A protein surface rich in charged and polar groups is hard to grip, because a binder must make up for the water it strips from them. This site on a bacterial tRNA-binding protein mixes acidic side chains, lysines and exposed backbone with a few hydrophobic residues.

Target sequence: MASIDDFQALDIRAGTITASKDFPEAVKPAYQLWIDFGEALGQKKSSAQLTDLYTKEELIGKQVLAVVNFPDRQIAGFRSEVLVLGLYSENGVVLIQPDKQIYNGSKLG

Starting nanobody: QVQLAESGGGLVQAGGSLRLSCAASGRTDSIFFMGWFRQAPGKERDFVAGINILEGKTYYADSVKGRFTITRDNYKNTLYLQMDSLKPEDTAVYYCKGLYWDESLGRELNVWGQGTLVTVSS

Backbone model:
């Protein structure tokens, strides 16, 4: 059973994707993403399994939500610093986004 | 619902300058990000520069930092790319991209212009 303290331990922020690259070394199909989380947090990198529903180019400029306070994960030669949030569907991973545009670094509560 | 039209491409000598324009029309108040991409022959379409509308924050690819400047005229809904110190490797078709809210679909959509050719000769 999860508690409110478990929820509050996660630091989830909005950010803007500013770069995306193919990630052929990944075991599962993924993109490497660079995401701007605002001035305090800065730019962070992520490996995200978004290849089924999104092209690299269409991701640039989109806002996403990500957990920013997990330990980094090394995936092949790439350090993934944040976990981008998505929903599993039959056709691939669907991004979770703010319903309206918001400042980068805004916290989920 | 949103249309983009690029202009300002052409032939220029290395070291020269060009300014590209991207005019947005339609439901332009729903645009929240605009940017420039380019595609050289045989290559993928690469990000060049972009602007987040809410914050006015600009982003640049490393290959163009210090040489290119993106600006937006909020009143005219026109995005500009000032390209200075041009190099032959900047030769490409330049595309304008917008992200906008499509009210009828209830979601974000990408929109692209048709592109404008920039040729930089040595």
């Amino acid at each position: 059973m999860a508690s409110i303290d478990d929820f509050q331990a996660l630091d989830i922020r909005a950010g803007t994707i500013t770069a995306s690259k193919d990630f052929p070394e990944a075991v599962k199909p993924a993109y490497q993403l660079w995401i701007d989380f605002g001035e305090a947090l800065g730019q962070k990198k992520s490996s995200a399994q978004l290849t089924d529903l999104y092209t690299k180019e269409e991701l640039i400029g989109k806002q996403v939500l990500a957990v920013v306070n997990f330990p980094d994960r090394q995936i092949a030669g790439f350090r993934s610093e944040v976990l981008v949030l998505g929903l599993y569907s039959e056709n691939g991973v669907v991004l979770i986004q703010p319903d309206k545009q918001i400042y980068n670094g805004s916290k989920l509560g | 619902q949103v249309q983009l039209a690029e202009s300002g491409g052409g032939l220029v000598q290395a070291g020269g300058s060009l300014r590209l324009s991207c005019a947005a029309s339609g439901r332009t108040d729903s645009i929240f990000f605009m940017g420039w991409f380019r595609q050289a022959p045989g290559k993928e379409r690469d990000f060049v520069a972009g602007i987040n509308i809410l914050e006015g924050k600009t982003y640049y690819a490393d290959s163009v930092k210090g040489r290119f400047t993106i600006t937006r005229d909020n009143y005219k809904n026109t995005l500009y790319l000032q390209m200075d110190s041009l190099k032959p490797e900047d030769t490409a078709v330049y595309y304008c991209k917008g992200l906008y809210w499509d009210e009828s679909l209830g979601r974000e959509l990408n929109v692209w212009g048709q592109g404008t050719l920039v040729t930089v000769s040595s």

Numbering runs sequentially along each chain rather than by an antibody scheme. All structures and all effects of sequence changes come from computational prediction, not measurement. Each trial alters the template, meaning the best nanobody so far.

## Trial 1

Nanobody N52 grazes target T16 and Q63, while nanobody W101 has no stable contact. What do N52Q and W101N do?

The predicted effect is positive, and both changes enter the template. Q52 now also brushes target I102 and N104, N101 has no steady partner, and nanobody E55 loses one hydrogen bond to target N104. These contacts do not explain the gain.

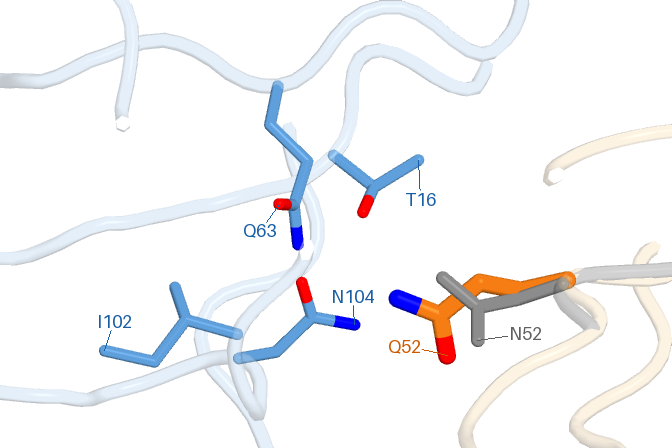
N52Q beside target T16, Q63, I102 and N104, with the old side chain gray, the new one orange and target residues blue. In every panel, a dashed line is a polar contact in that particular model; the text counts only contacts that most of the models share.

## Trial 2

F33 rests against target I60 and G61, and N110 against target E58. How do F33L and N110R fare?

Predicted affinity is far lower. The variant cannot be placed reliably, so its contacts are unknown. Losing the aromatic ring may matter, but either change could be responsible.

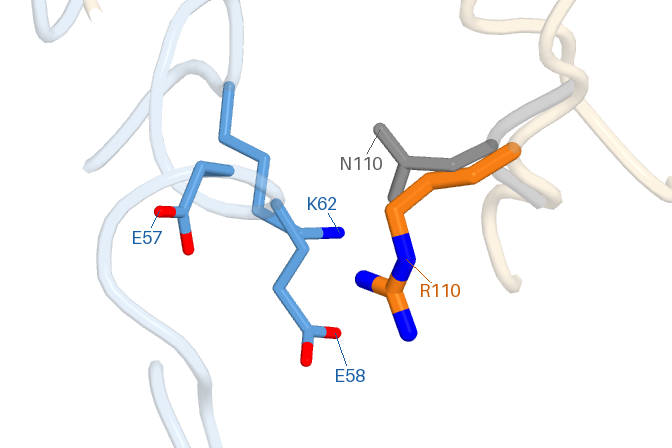
N110R overlaid on the template's pose, near target E57, E58 and K62.

## Trial 3

K97 hydrogen-bonds to the backbone of target E57 and I60, and N110 lies against target E58. What follows from K97S and N110Q?

The pair is predicted to improve binding and is kept. S97 makes no lasting contact, while Q110 still meets target E58. Perhaps burying the lysine's charge costs more than its hydrogen bonds repay.

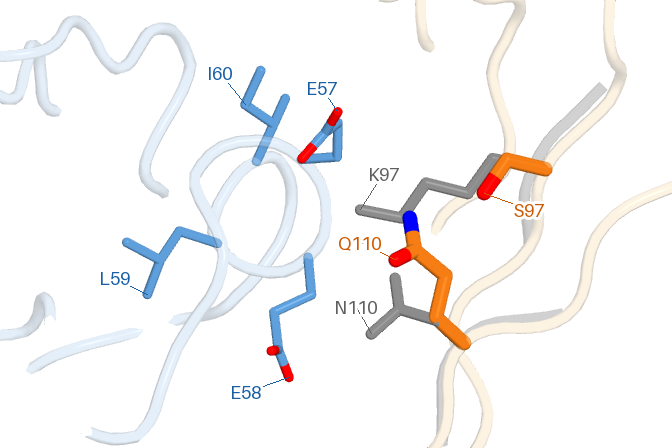
K97S and N110Q with target E57, E58, L59 and I60.

## Trial 4

F33 covers target I60 and G61, while Y59 lies on target T18 and D36 and hydrogen-bonds to D36 and N104. What about F33Y with Y59P?

The predicted effect is strongly negative, and no reliable complex emerges. Proline lacks tyrosine's ring and hydroxyl and may distort the backbone, though the hydroxyl added at 33 could also contribute.

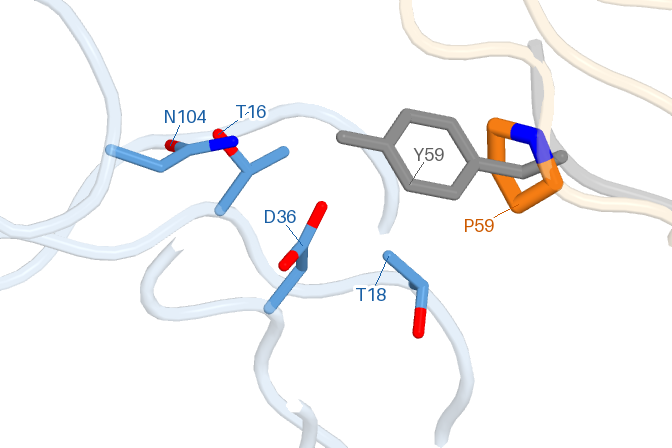
Y59P overlaid on the template's pose, near target T18, D36 and N104.

## Trial 5

E55 contacts target Y103 and the N104 backbone, K57 forms a salt bridge with target D36, and Q110 touches target E58. How do E55Q, K57R and Q110R perform?

Predicted affinity is higher, and all three carry forward. Q55 preserves the old contacts, R57 keeps the bridge and reaches target G38, and R110 hydrogen-bonds to the target's I60 backbone. The more positive charge plausibly suits this acidic site, though no single change can take the credit.

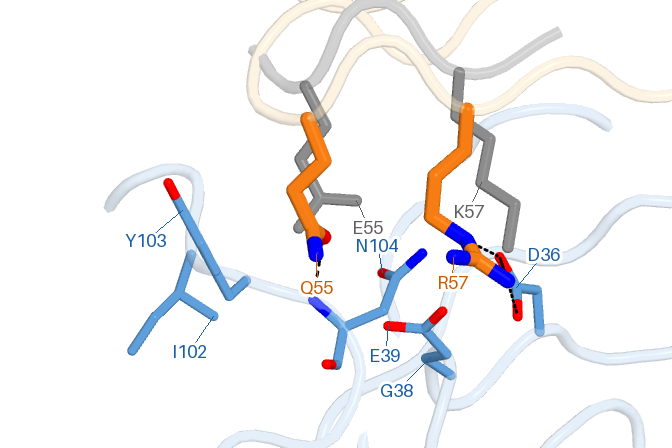
K57R and E55Q with target D36, G38, Y103 and N104.

## Trial 6

F32 touches target Q101, F33 target I60 and G61, and Q55 target Y103 and the N104 backbone. What comes of F32S, F33W and Q55I?

They are predicted to impair binding greatly. S32 makes a backbone hydrogen bond to target Q101 and W33 retains its neighbours, but I55 loses the bond to target N104. Nanobody L54 also leaves target I102 and Y103, suggesting a loosened loop.

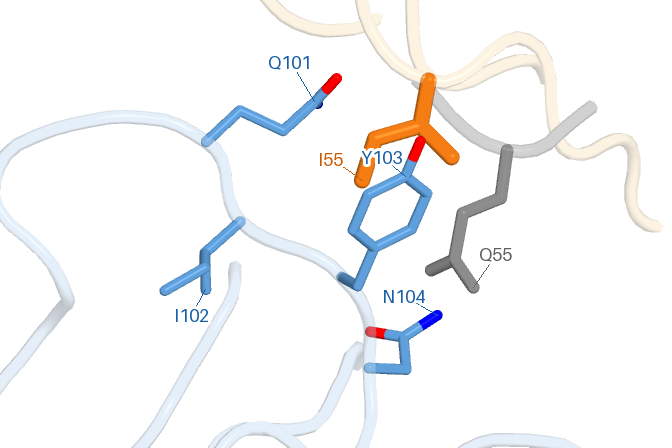
Q55I with target I102, Y103 and N104.

## Trial 7

L54 sits against target I102 and Y103, and L99 against target G61 and K62. What happens with L54E and L99V?

Predicted affinity is much lower. E54 has no stable contact, V99 only grazes target I60, and nanobody Q55 loses its bond to target N104. A carboxylate probably suits the hydrophobic patch poorly, and valine may be too short.

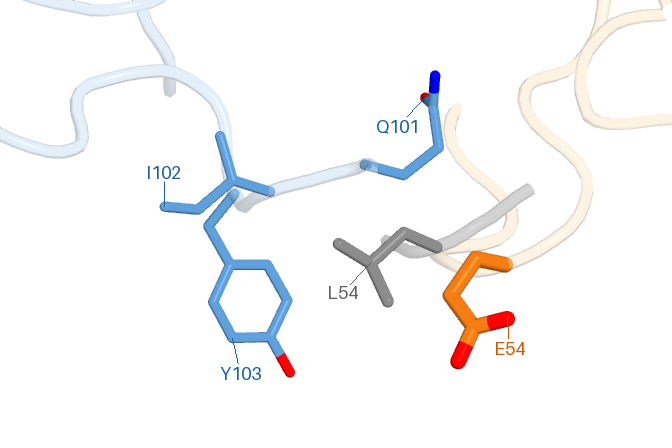
L54E with target Q101, I102 and Y103.

## Trial 8

Y59 engages target T18, D36 and N104, and R110 bonds to the target's I60 backbone. Where do Y59Q and R110D lead?

The predicted effect is large and negative. Q59 keeps only target T18, and D110 skims target E58. Lost hydrogen bonds and neighbouring negative charges are likely causes.

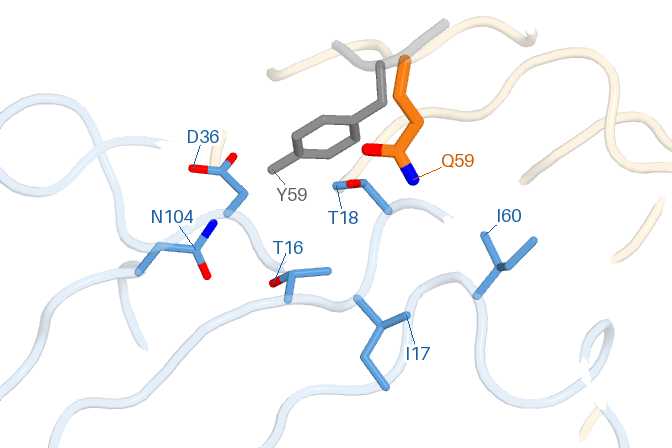
Y59Q with target T18, D36 and N104.

## Trial 9

Q52 brushes target T16, Q63, I102 and N104, while R57 pairs with target D36 and touches G38. What do Q52Y and R57K bring?

Together they are predicted to impair binding severely. Y52 hydrogen-bonds to target Q63 and meets Q101, but K57 makes no salt bridge and nanobody Q55 loses its bond to target N104. The bulky ring may displace the loop.

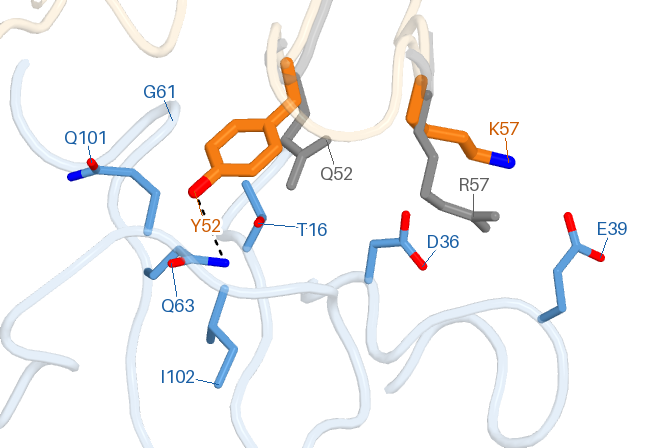
Q52Y and R57K with target D36, Q63 and Q101.

## Trial 10

R57 bridges to target D36, E108 bonds to target K62 and Q97, and R110 to the target's I60 backbone. How do R57K, E108T and R110T compare?

Predicted affinity ends up far lower. K57 retains its salt bridge, but both threonines make only glancing contact. They are probably too short, and neither carries a charge.

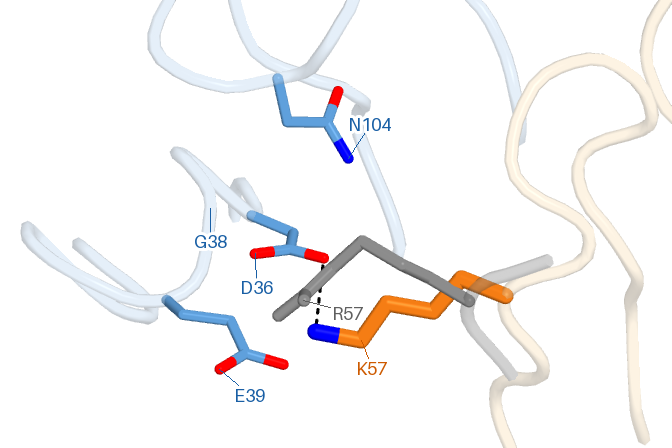
R57K with target D36, G38, E39 and N104.

## Trial 11

F32 leans on target Q101, and F33 on target I60 and G61. What results from F32L and F33V?

The predicted effect is sharply negative. L32 keeps target Q101 and adds a backbone hydrogen bond, but V33 loses target I60, and nanobody L99 loses target G61. Valine may leave a gap in the hydrophobic centre.

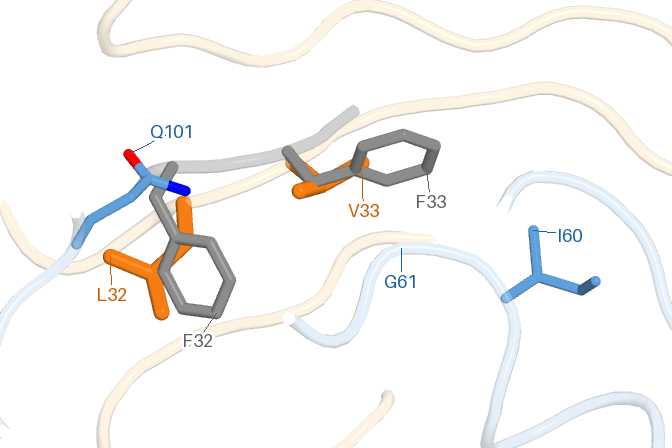
F33V and F32L with target I60, G61 and Q101.

## Trial 12

L54 meets target I102 and Y103, E108 target K62 and Q97, and R110 the target's I60 backbone. What if L54I, E108F and R110Q are combined?

This set is predicted to impair binding heavily. I54 adds contact with target Q101, F108 rests on target Q97, and Q110 on target E58. That packing apparently cannot replace the salt bridge and hydrogen bonds given up.

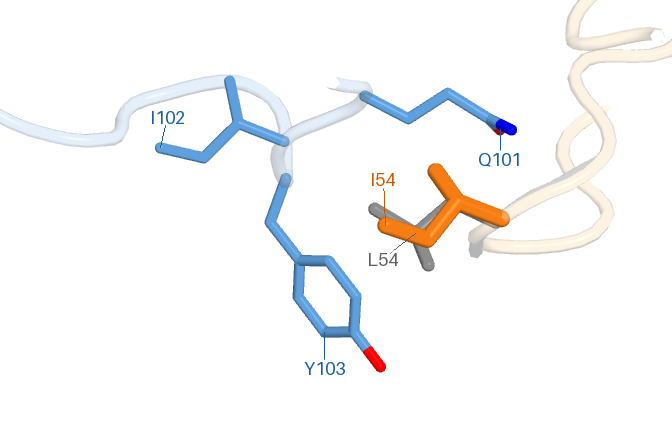
L54I with target Q101, I102 and Y103.

## Trial 13

F33 lies over target I60 and G61, while Q55 contacts target Y103 and N104. What is the effect of F33L and Q55L?

Predicted affinity is far lower, with no trustworthy placement. Both variants carrying F33L behave this way, which casts suspicion on that change without isolating it.

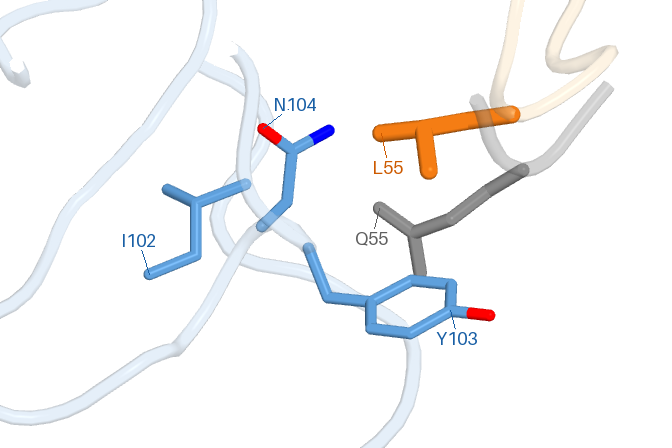
Q55L with target I102, Y103 and N104.

## Trial 14

F33 and R110 both contact target I60, and Y59 spans target T18, D36 and N104. How do F33Q, Y59S and R110K turn out?

The predicted effect is strongly negative. The complex is too uncertain to interpret, although removing two aromatic rings plausibly costs much of the packing.

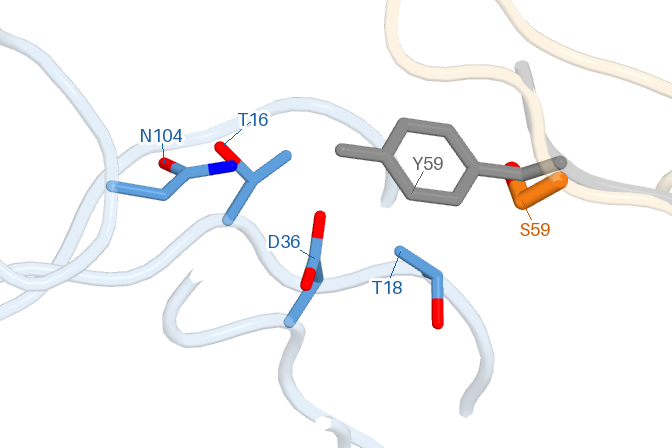
Y59S overlaid on the template's pose, near target T18, D36 and N104.

## Trial 15

Q55 bonds to the target's N104 backbone, Y59 to target D36 and N104, and nanobody N101 grazes target Q101. What do Q55W, Y59H and N101T yield?

They give much lower predicted affinity. W55 spreads over target Q101, I102 and Y103, seemingly displacing nanobody L54. H59 touches target T18 and D36, and T101 has no steady partner. The hydrogen bonds lost at 55 and 59 probably contribute.

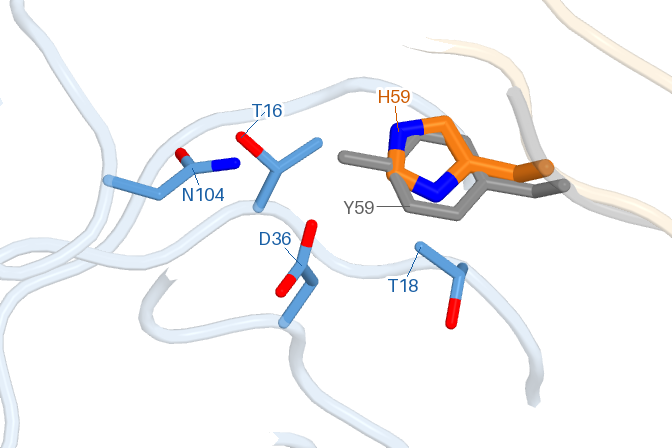
Y59H with target T18, D36 and N104.

## Trial 16

R57 contacts target D36 and G38, while E108 bridges to target K62 and bonds to Q97. What follows from R57K and E108S?

The predicted effect is negative. K57 keeps its bridge but loses target G38, and S108 offers only a hydrogen bond to target K62. Reduced packing and one less charge pair at 108 could both matter.

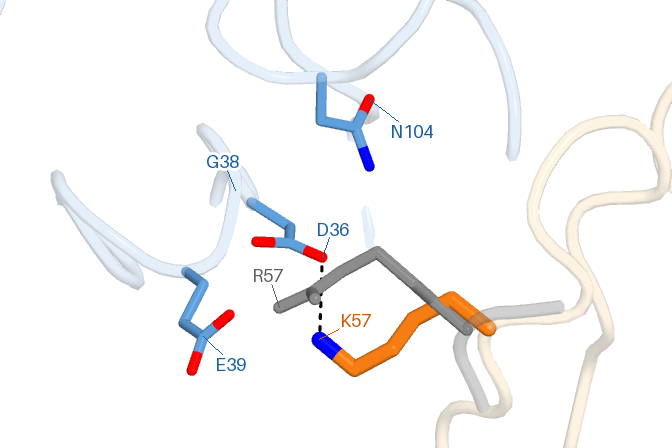
R57K near target D36 and G38.

## Trial 17

Y59 hydrogen-bonds to target D36 and N104, and R110 to the target's I60 backbone. How do Y59M and R110Y fare?

They are predicted to impair binding greatly. Y110 preserves the backbone bond, but M59 touches only target T18, and nanobody R45 and W112 lose interactions with target E57. Methionine's lack of a hydroxyl is one likely factor.

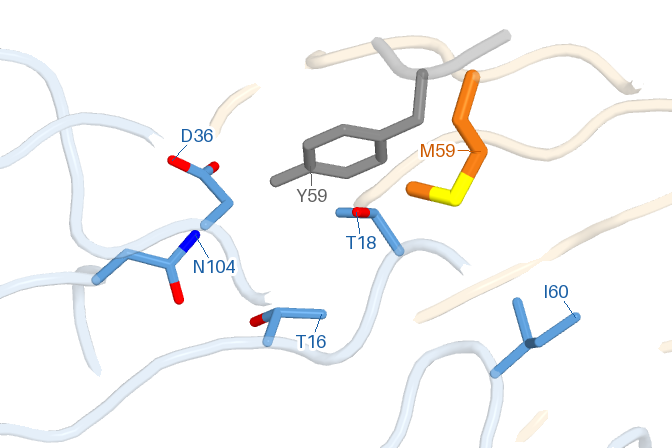
Y59M with target T18, D36 and N104.

## Trial 18

Q52 lightly touches target T16, Q63, I102 and N104, and L99 presses on target G61 and K62. What do Q52V and L99I do?

Predicted affinity is lower. V52 settles on target T16 and I99 keeps both partners, while target N104 loses a hydrogen bond from nanobody Y59 and gains one from Q55. The contacts offer no clear explanation.

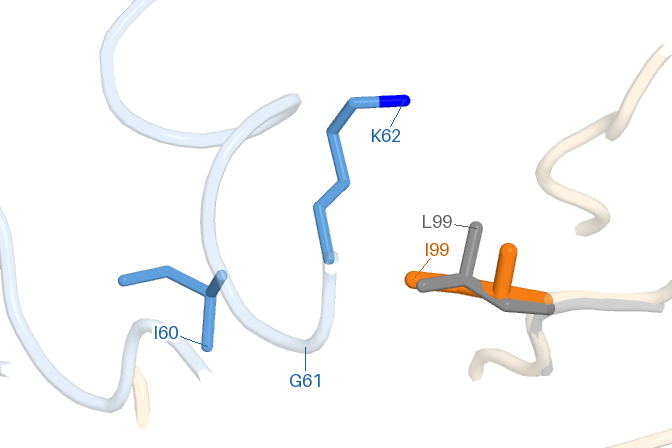
L99I with target I60, G61 and K62.

## What this target wants

The best design comes from trial 5, with predicted affinity far higher than the start and a confidently modelled interface. It carries N52Q, E55Q, K57R, K97S, W101N and N110R.

Final nanobody: QVQLAESGGGLVQAGGSLRLSCAASGRTDSIFFMGWFRQAPGKERDFVAGIQILQGRTYYADSVKGRFTITRDNYKNTLYLQMDSLKPEDTAVYYCSGLYNDESLGRELRVWGQGTLVTVSS

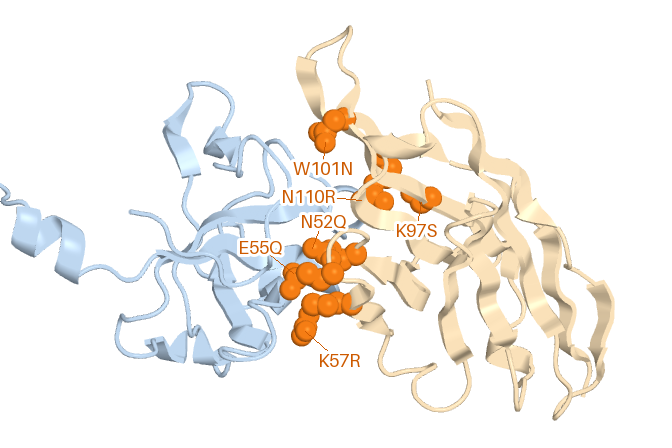
The final complex, with the target pale blue, the nanobody pale orange and side chains that differ from the start as orange spheres.

The predictions favor hydrophobic cover for target I60 and G61, supplied by nanobody F33, F37, F47 and L99, and a nonpolar residue at nanobody position 54 against target I102 and Y103.

Around these patches they favor well-matched polar groups. Nanobody Y59 bonds to target D36 and N104, R57 pairs with target D36, and E108 with target K62. Nanobody Q55 and R110 reach the target's backbone, while framework E44 and R45 bridge to target K56 and E57.

Every trial combines changes, so individual preferences remain inferences. Still, the predictions argue against replacing nanobody F33 or Y59, placing acids at 54 or 110, or removing the charge at 108.